Side-chain replacements in a minibinder for an archaeal MIP18 family-like domain-containing protein

Target sequence: MEKKDEVVEVLRGVLDPHTGVSVYDMGLISEIVVTNDSVSLTFMPTSPFCPVGVELAKAIRDNVLGIAGVKACNVKVVGHIRADQINKELTA

Starting binder sequence: SAAEADDRQIRRLQRVLPEERREERRTRRLIANTSDGGGRAELQLLLASIIRFIRIIRRLIRMYRRQRRRHRRQEGLNQ

Predicted starting complex, target first:
Amino acid sequence: MEKKDEVVEVLRGVLDPHTGVSVYDMGLISEIVVTNDSVSLTFMPTSPFCPVGVELAKAIRDNVLGIAGVKACNVKVVGHIRADQINKELTA
Amino acid sequence: SAAEADDRQIRRLQRVLPEERREERRTRRLIANTSDGGGRAELQLLLASIIRFIRIIRRLIRMYRRQRRRHRRQEGLNQ
């Protein structure tokens, strides 16, 4: 119904491989902001060093971009030692 | 059943928890043996993340236990 609800449902499908629980249910997602065709959100991985966190951030972005009517998805990674580098890669 | 799926998830989380407690102990030991300011700061970030993850796991176990109770009640009413 609402676009934000669609985003949350998609995020419940993105699973952390260690726990098998979605990134959303784990509380790793915050600040979801939805416009007509853009989504912004903040993702804090469970480990500041873990390369799986980078792959999860990409999966989050790609799954949200798969929602009909979404043309842009900005995922801001926080709490990672290489956050600036990761965030640059996510905007490319 | 929905309650059985909840139970499987609880068991998975219960297996992760001792692994993370072991990592917490190891990280605390490394911090105690590190005098280098930069290396110590990185270890402290790792420790904080492990503690946060343990808290997440414990919260998730409570959440799935509540969900399992609800599903068991619903399944009982449908029988």
């Amino acid at each position: 119904m609402e676009k934000k609800d669609e985003v949350v449902e998609v995020l419940r499908g993105v699973l952390d491989p260690h726990t098998g629980v979605s990134v959303y249910d784990m509380g790793l997602i915050s600040e979801i902001v939805v416009t007509n065709d853009s989504v912004s959100l903040t993702f804090m991985p469970t480990s500041p060093f873990c390369p799986v966190g980078v792959e999860l951030a990409k999966a989050i972005r790609d799954n949200v971009l798969g929602i009909a009517g979404v043309k842009a998805c900005n995922v801001k990674v926080v709490g990672h030692i290489r956050a600036d580098q990761i965030n640059k890669e996510l905007t490319a | 059943s929905a309650a059985e799926a909840d139970d499987r998830q609880i068991r998975r989380l219960q297996r992760v928890l001792p692994e993370e407690r072991r990592e917490e102990r190891r990280t605390r030991r490394l911090i105690a043996n590190t005098s280098d300011g930069g290396g110590r700061a990185e270890l402290q970030l790792l420790l904080a993340s492990i503690i946060r993850f343990i808290r997440i796991i414990r919260r998730l176990i409570r959440m799935y236990r509540r969900q399992r109770r609800r599903h068991r009640r619903q399944e009982g009413l449908n029988q």

All structures and binding effects described here were predicted by computation, and none was measured.

1. Glutamine in place of the binder's Leu46 was expected to make little difference relative to the starting design, which served as the baseline. Both side chains lay against target Phe49 from helix 2, although binder Leu60 lost its contact with target Met26 in the mutant. Glutamine's methylene groups may have substituted for leucine against the ring. Leucine was retained.

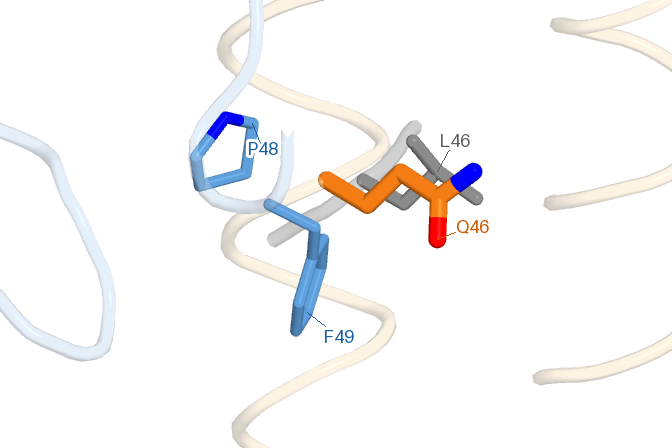
Glutamine (orange) in place of binder Leu46 (gray), with target Pro48 and Phe49 in blue. These views use one predicted model apiece and draw its polar contacts as dashes; some don't hold up in repeat predictions, and the text doesn't count them.

2. Threonine in place of the binder's Ile56 was expected to hurt greatly. Isoleucine had rested against target Met26 from helix 2, whereas the mutant could not be placed reliably on the target. Threonine is smaller and more polar, so it probably covered the nonpolar methionine less well. The baseline stood.

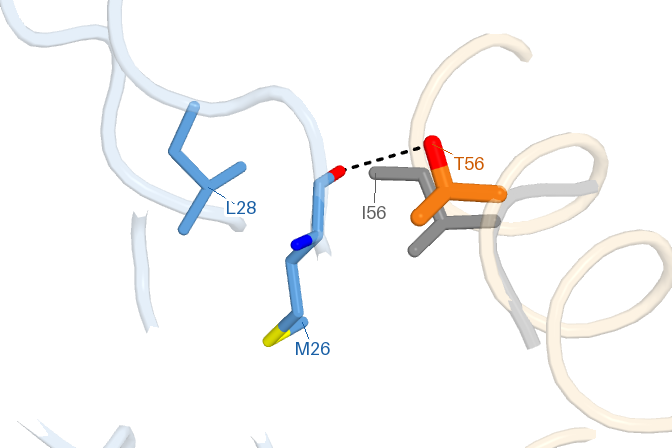
Threonine in place of binder Ile56, with target Met26 and Leu28.

3. A mutant with phenylalanine in place of Leu13, methionine in place of Glu19, phenylalanine in place of Leu45 and leucine in place of Arg59 was expected to suffer badly. Its position on the target was uncertain. In the baseline, Leu13 had touched target Thr19, and Arg59 had formed hydrogen bonds to the backbone of target Asp25 and Met26. A leucine side chain cannot form such bonds, one possible reason for the decline.

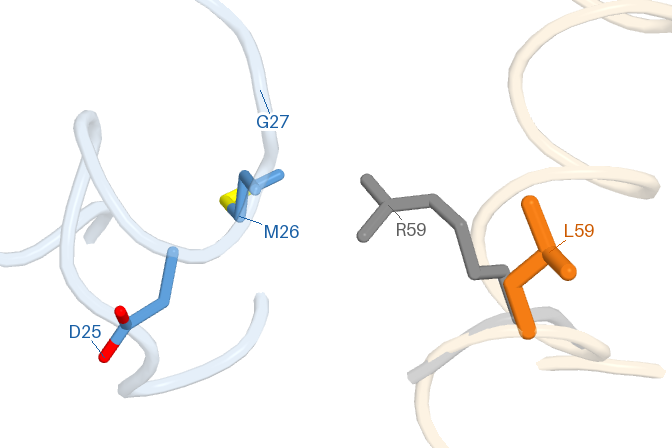
Leucine in place of binder Arg59, overlaid on the baseline pose beside target Asp25, Met26 and Gly27.

4. The binder next received threonine in place of Leu13, methionine in place of both Leu45 and Ser49, and histidine in place of Met63, a set expected to hurt severely. No dependable complex emerged. Binder Ser49 had fitted against target Pro48, where methionine may have been too long, and threonine offered less nonpolar surface than Leu13 to target Thr19. Neither effect was isolated.

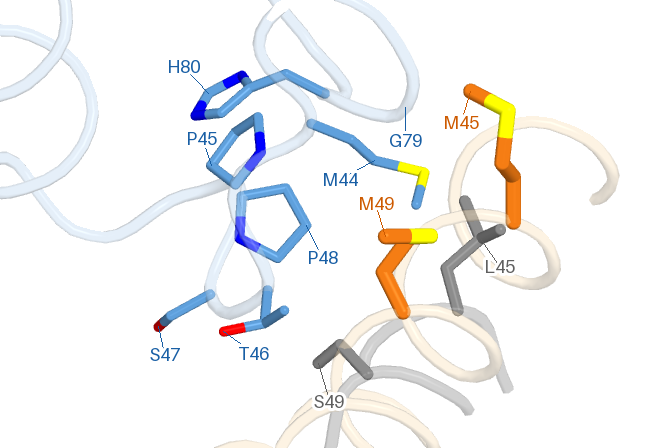
Methionine in place of binder Ser49 and Leu45, near target Met44 through Pro48.

5. Glutamate in place of Gln9, serine in place of Glu42, threonine in place of Phe53 and leucine in place of Arg59 were together expected to hurt the binder greatly. The Phe53 ring had spanned target Thr19, Met26 and Thr46, a reach that threonine was unlikely to match. The Arg59 side chain was also gone, and the binding arrangement became uncertain.

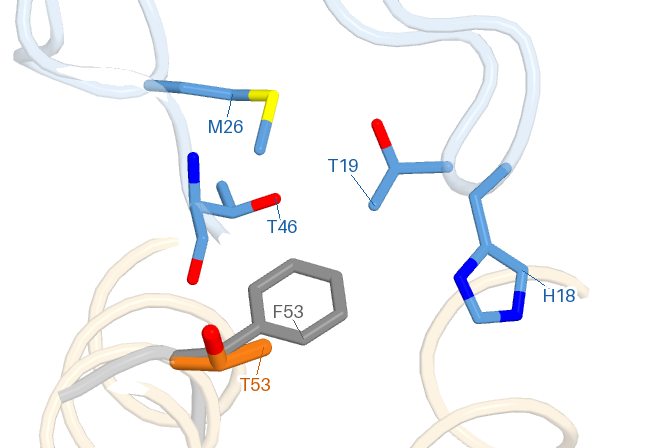
Threonine in place of binder Phe53, overlaid on the baseline pose beside target His18, Thr19, Met26 and Thr46.

6. With tyrosine in place of Glu19, glutamine in place of Glu20, arginine in place of Leu45 and valine in place of Leu60, the binder was expected to fare far worse. Of the original residues, only Leu60 had made substantial contact, with target Val21 and Met26. The shorter valine may have fallen short of this hydrophobic patch, but the model was too uncertain to tell.

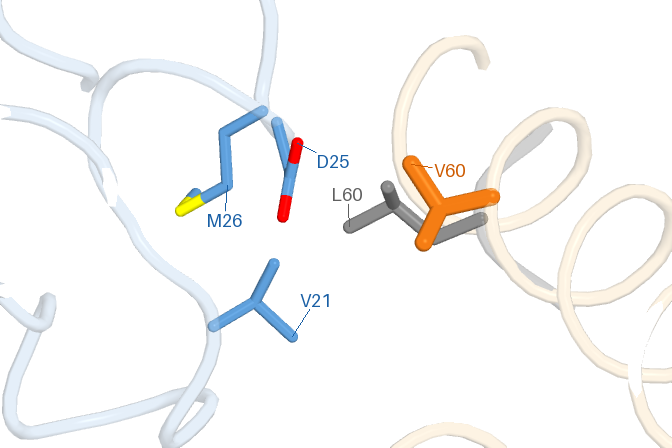
Valine in place of binder Leu60, overlaid on the baseline pose beside target Val21, Asp25 and Met26.

7. Another mutant carried histidine in place of both Gln9 and Val16, threonine in place of Ser49 and leucine in place of Ile56. These replacements were expected to hurt badly and left no trustworthy complex. Binder Gln9 had bonded to the backbone of target Thr19, while Ser49 and Ile56 had met target Pro48 and Met26, respectively. Even modest changes in shape may have disturbed these fits, though the cause remained unresolved.

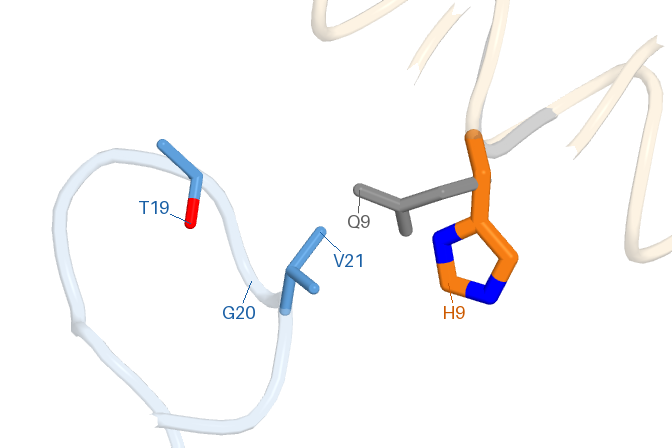
Histidine in place of binder Gln9, overlaid on the baseline pose beside target Thr19, Gly20 and Val21.

8. Asparagine in place of Leu13, methionine in place of Glu20, isoleucine in place of Leu45 and valine in place of Arg52 were expected to hurt the binder severely. Arg52 had lain along target Met44 and hydrogen-bonded to the backbone of target Pro45. Valine lacks both the length and the donor groups, which may partly explain why the mutant found no clear position.

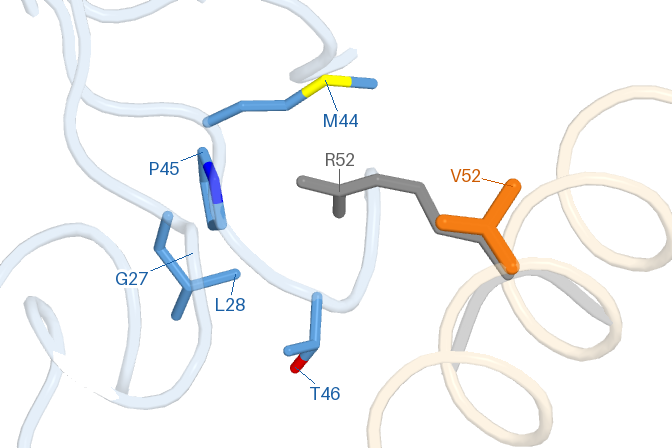
Valine in place of binder Arg52, overlaid on the baseline pose beside target Met44 and Pro45.

9. Combining tyrosine in place of Arg12, lysine in place of Leu46, isoleucine in place of Arg59 and methionine in place of Leu60 was expected to hurt the binder greatly. Arg12 had bonded from helix 1 to the backbone of target Pro17 and Thr19. Removing it along with Arg59 plausibly loosened both helices from the target, and no reliable interface was obtained.

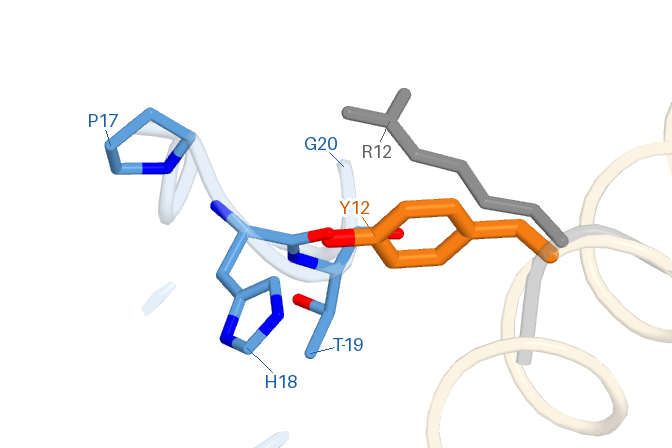
Tyrosine in place of binder Arg12, overlaid on the baseline pose beside target Pro17 through Gly20.

10. For a mutant with valine in place of Arg12, arginine in place of Glu20, glutamine in place of Glu42 and leucine in place of Ile56, the expected harm was large. Its contacts could not be assigned. Valine could not reproduce the hydrogen bonds of Arg12, and leucine presented a different shape to target Met26, so either may have contributed.

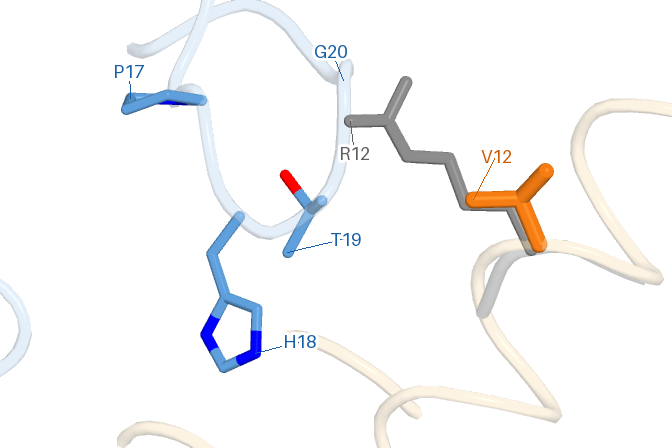
Valine in place of binder Arg12, overlaid on the baseline pose beside target Pro17 through Gly20.

11. Alanine in place of the binder's Asp7 was expected neither to help nor to hurt. This helix 1 position made no consistent contact with the target before or after, so its charge apparently mattered little. The replacement was not kept.

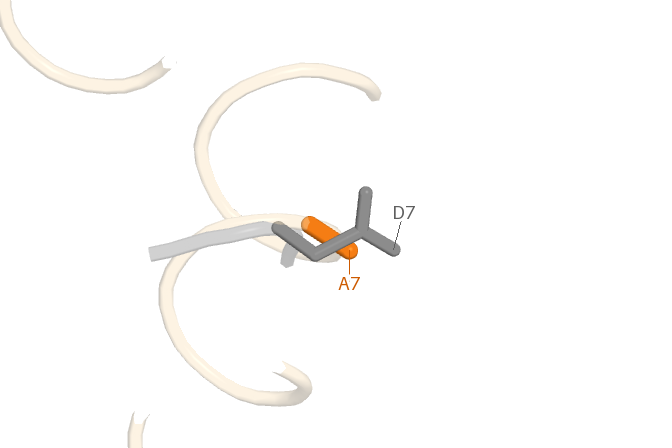
Alanine in place of binder Asp7, with no target residue near enough to show.

12. Lysine in place of both Glu42 and Ile56, arginine in place of Ser49 and glutamine in place of Tyr64 were expected to hurt the binder badly. Long, charged side chains now occupied positions that had faced the target's nonpolar Ile81, Met26 and Pro48, and the ring beside target Val21 was gone. This mismatch may explain the lack of a convincing complex. The starting design remained the baseline.

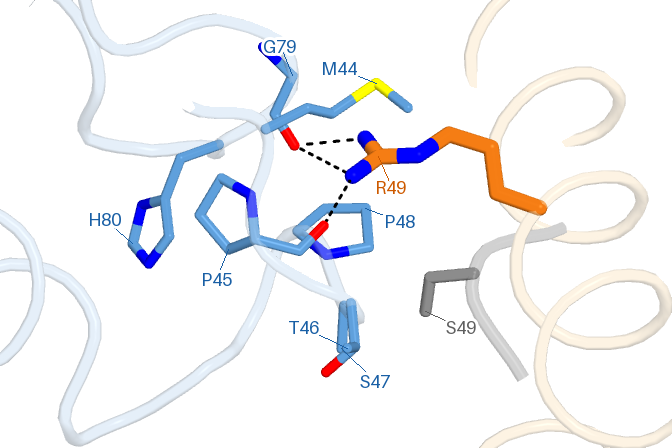
Arginine in place of binder Ser49, near target Met44 through Pro48.

13. Methionine in place of Glu42, alanine in place of Ser49, leucine in place of Ile57 and phenylalanine in place of Tyr64 were expected to help the binder. Position 42 shifted its contact from target Ile81 to Phe49, and Leu57 now grazed target Thr19. Binder Ala49 and Phe64 preserved the contacts with target Pro48 and Val21, while binder Phe53 gained one with target His18. Shedding a charge and two hydroxyl groups probably suited these nonpolar surfaces, although no single replacement could be credited. This mutant became the baseline.

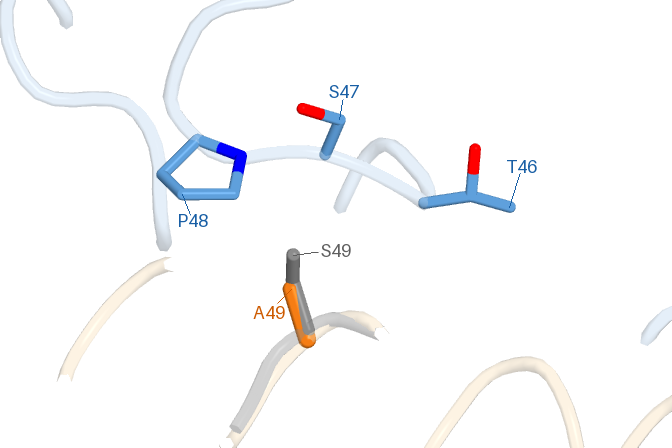
Alanine in place of binder Ser49, with target Thr46, Ser47 and Pro48.

14. Methionine in place of the binder's Arg52 was expected to hurt greatly, and the mutant's placement became unreliable. Methionine could in principle supply nonpolar contact with target Met44, but not arginine's hydrogen bond to the backbone of target Pro45. Because this replacement was made alone, it suggested that the charged, bonding tip mattered. Arginine stayed.

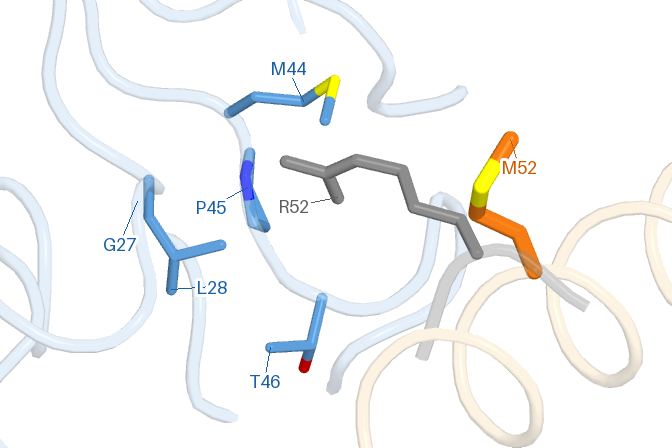
Methionine in place of binder Arg52, with target Met44, Pro45 and Thr46.

15. Isoleucine in place of the binder's Val16 was expected to help. In the baseline, valine had rested against target His18 from helix 1; isoleucine kept that contact and also reached target Thr19. Its extra carbon probably filled space beside the loop while preserving the branched shape. The replacement joined the baseline.

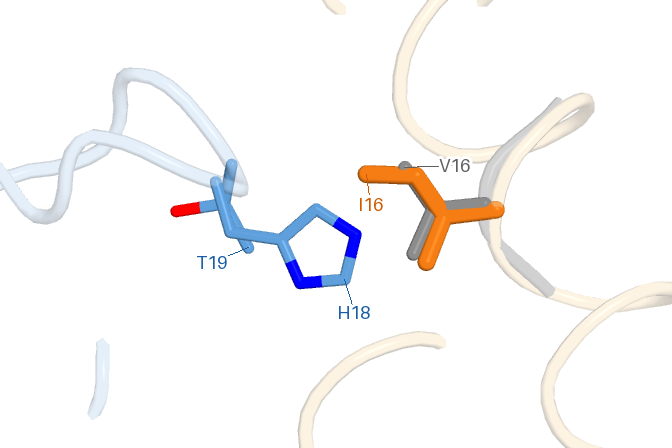
Isoleucine in place of binder Val16, with target His18 and Thr19.

16. With methionine in place of the binder's Leu45, little change was expected. Leucine had only brushed target Pro48, whereas methionine settled against target Ile81. The new contact brought no evident advantage, perhaps because it was peripheral, and leucine was retained.

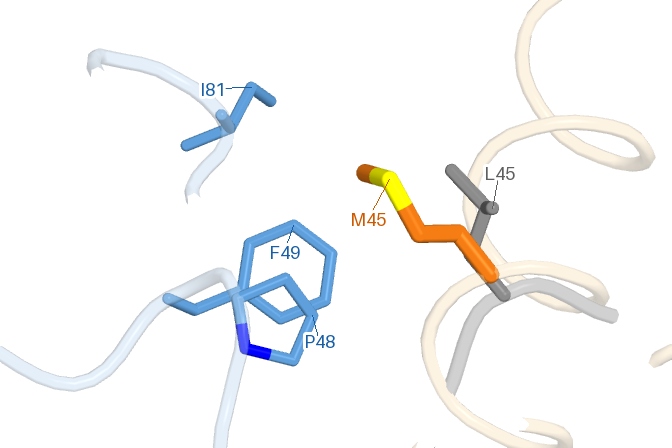
Methionine in place of binder Leu45, with target Pro48, Phe49 and Ile81.

17. Arginine in place of the binder's Gln9 was expected to be roughly neutral. Glutamine had bonded to the backbone of target Thr19 and touched target Val21, while arginine made no lasting contact. Those interactions therefore seemed dispensable in this design. The baseline was unchanged.

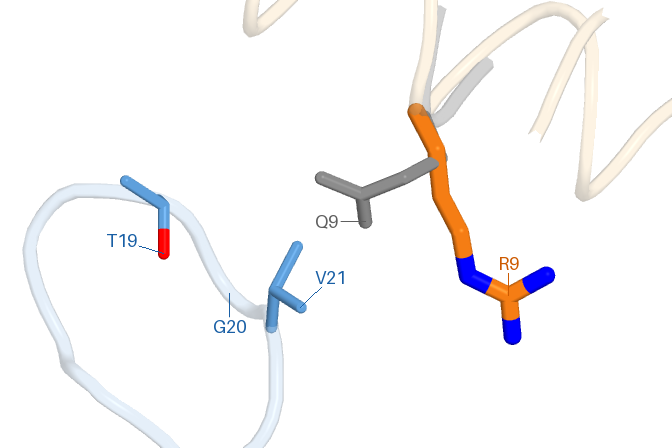
Arginine in place of binder Gln9, with target Thr19, Gly20 and Val21.

18. Histidine in place of both Ile16 and Glu19, phenylalanine in place of Met42 and asparagine in place of Arg59 were expected to hurt the binder. Phe42 still met target Phe49, but His16 only skimmed target His18, and His19 and Asn59 made no consistent contact. Binder Gln9 lost its bond to target Thr19, and binder Arg12 lost those to target Pro17 and His18. These losses apparently outweighed a new contact between binder Met63 and target Asp25, and the mutant was dropped.

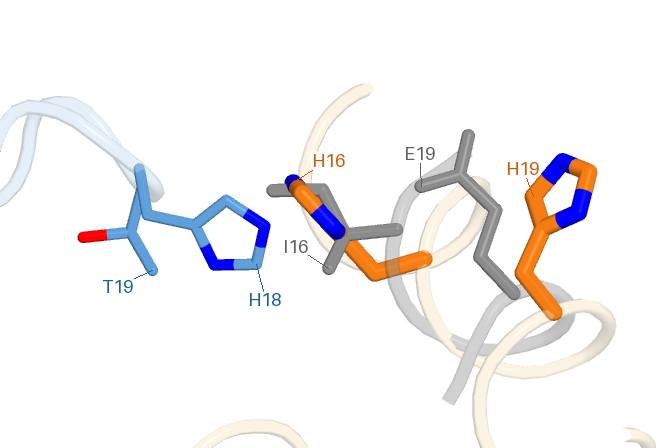
Histidine in place of binder Ile16 and Glu19, with target His18 and Thr19.

19. Leucine in place of Gln9, alanine in place of Pro18, methionine in place of Leu45 and threonine in place of Ile50 were expected to leave the binder about as effective. Leu9 still touched target Val21, Met45 leaned on target Pro48, and binder positions 18 and 50 stayed out of contact. Binder positions 9 and 12 both lost their hydrogen bonds to target Thr19, possibly offset by nonpolar packing. None of these replacements was carried forward.

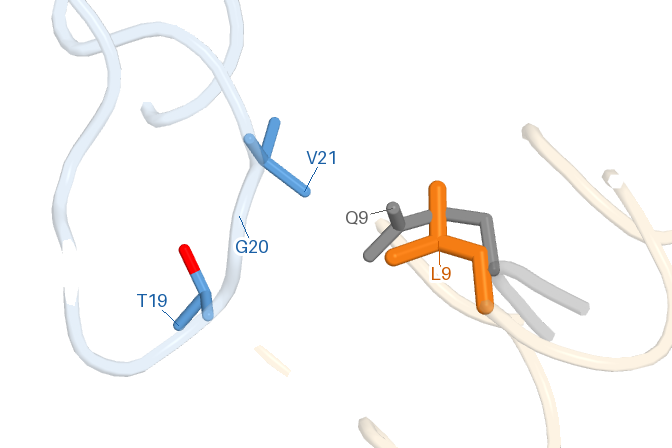
Leucine in place of binder Gln9, with target Thr19, Gly20 and Val21.

The best design was mutant 15, which differed from the start by carrying Ile16, Met42, Ala49, Leu57 and Phe64. It was predicted to bind far better than the starting design, and its interface was modelled with confidence.

Final binder sequence: SAAEADDRQIRRLQRILPEERREERRTRRLIANTSDGGGRAMLQLLLAAIIRFIRILRRLIRMFRRQRRRHRRQEGLNQ

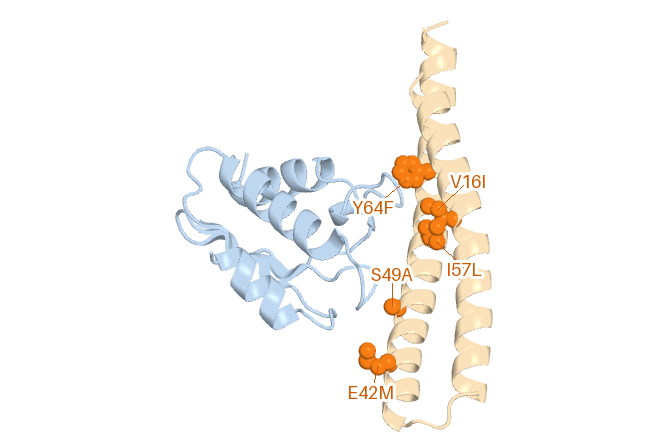
The final complex, with the target pale blue, the binder pale orange and the replaced side chains as orange spheres.

The predictions favored a binder that combined hydrogen bonds to the target's backbone with closely fitted nonpolar side chains. Binder Arg12 bonded to target Pro17, His18 and Thr19, Arg52 to target Pro45, and Arg59 to target Asp25 and Met26. The case for arginine was strongest at position 52, since the other two were replaced only in combinations.

Among the binder's nonpolar residues, the favored pattern set Leu13, Ile16 and aromatic Phe53 against the target's His18 and Thr19 loop, and Ile56, Leu60 and Phe64 over the target's Val21 and Met26 patch. A small Ala49 faced target Pro48, while Met42 and Leu46 met target Phe49. Binder positions 7, 9, 45 and 46 tolerated some variation. The predictions argued against removing the interface arginines or putting a small polar residue at binder position 56 and, less certainly, against bulk at position 49 or shorter side chains at positions 53 and 60.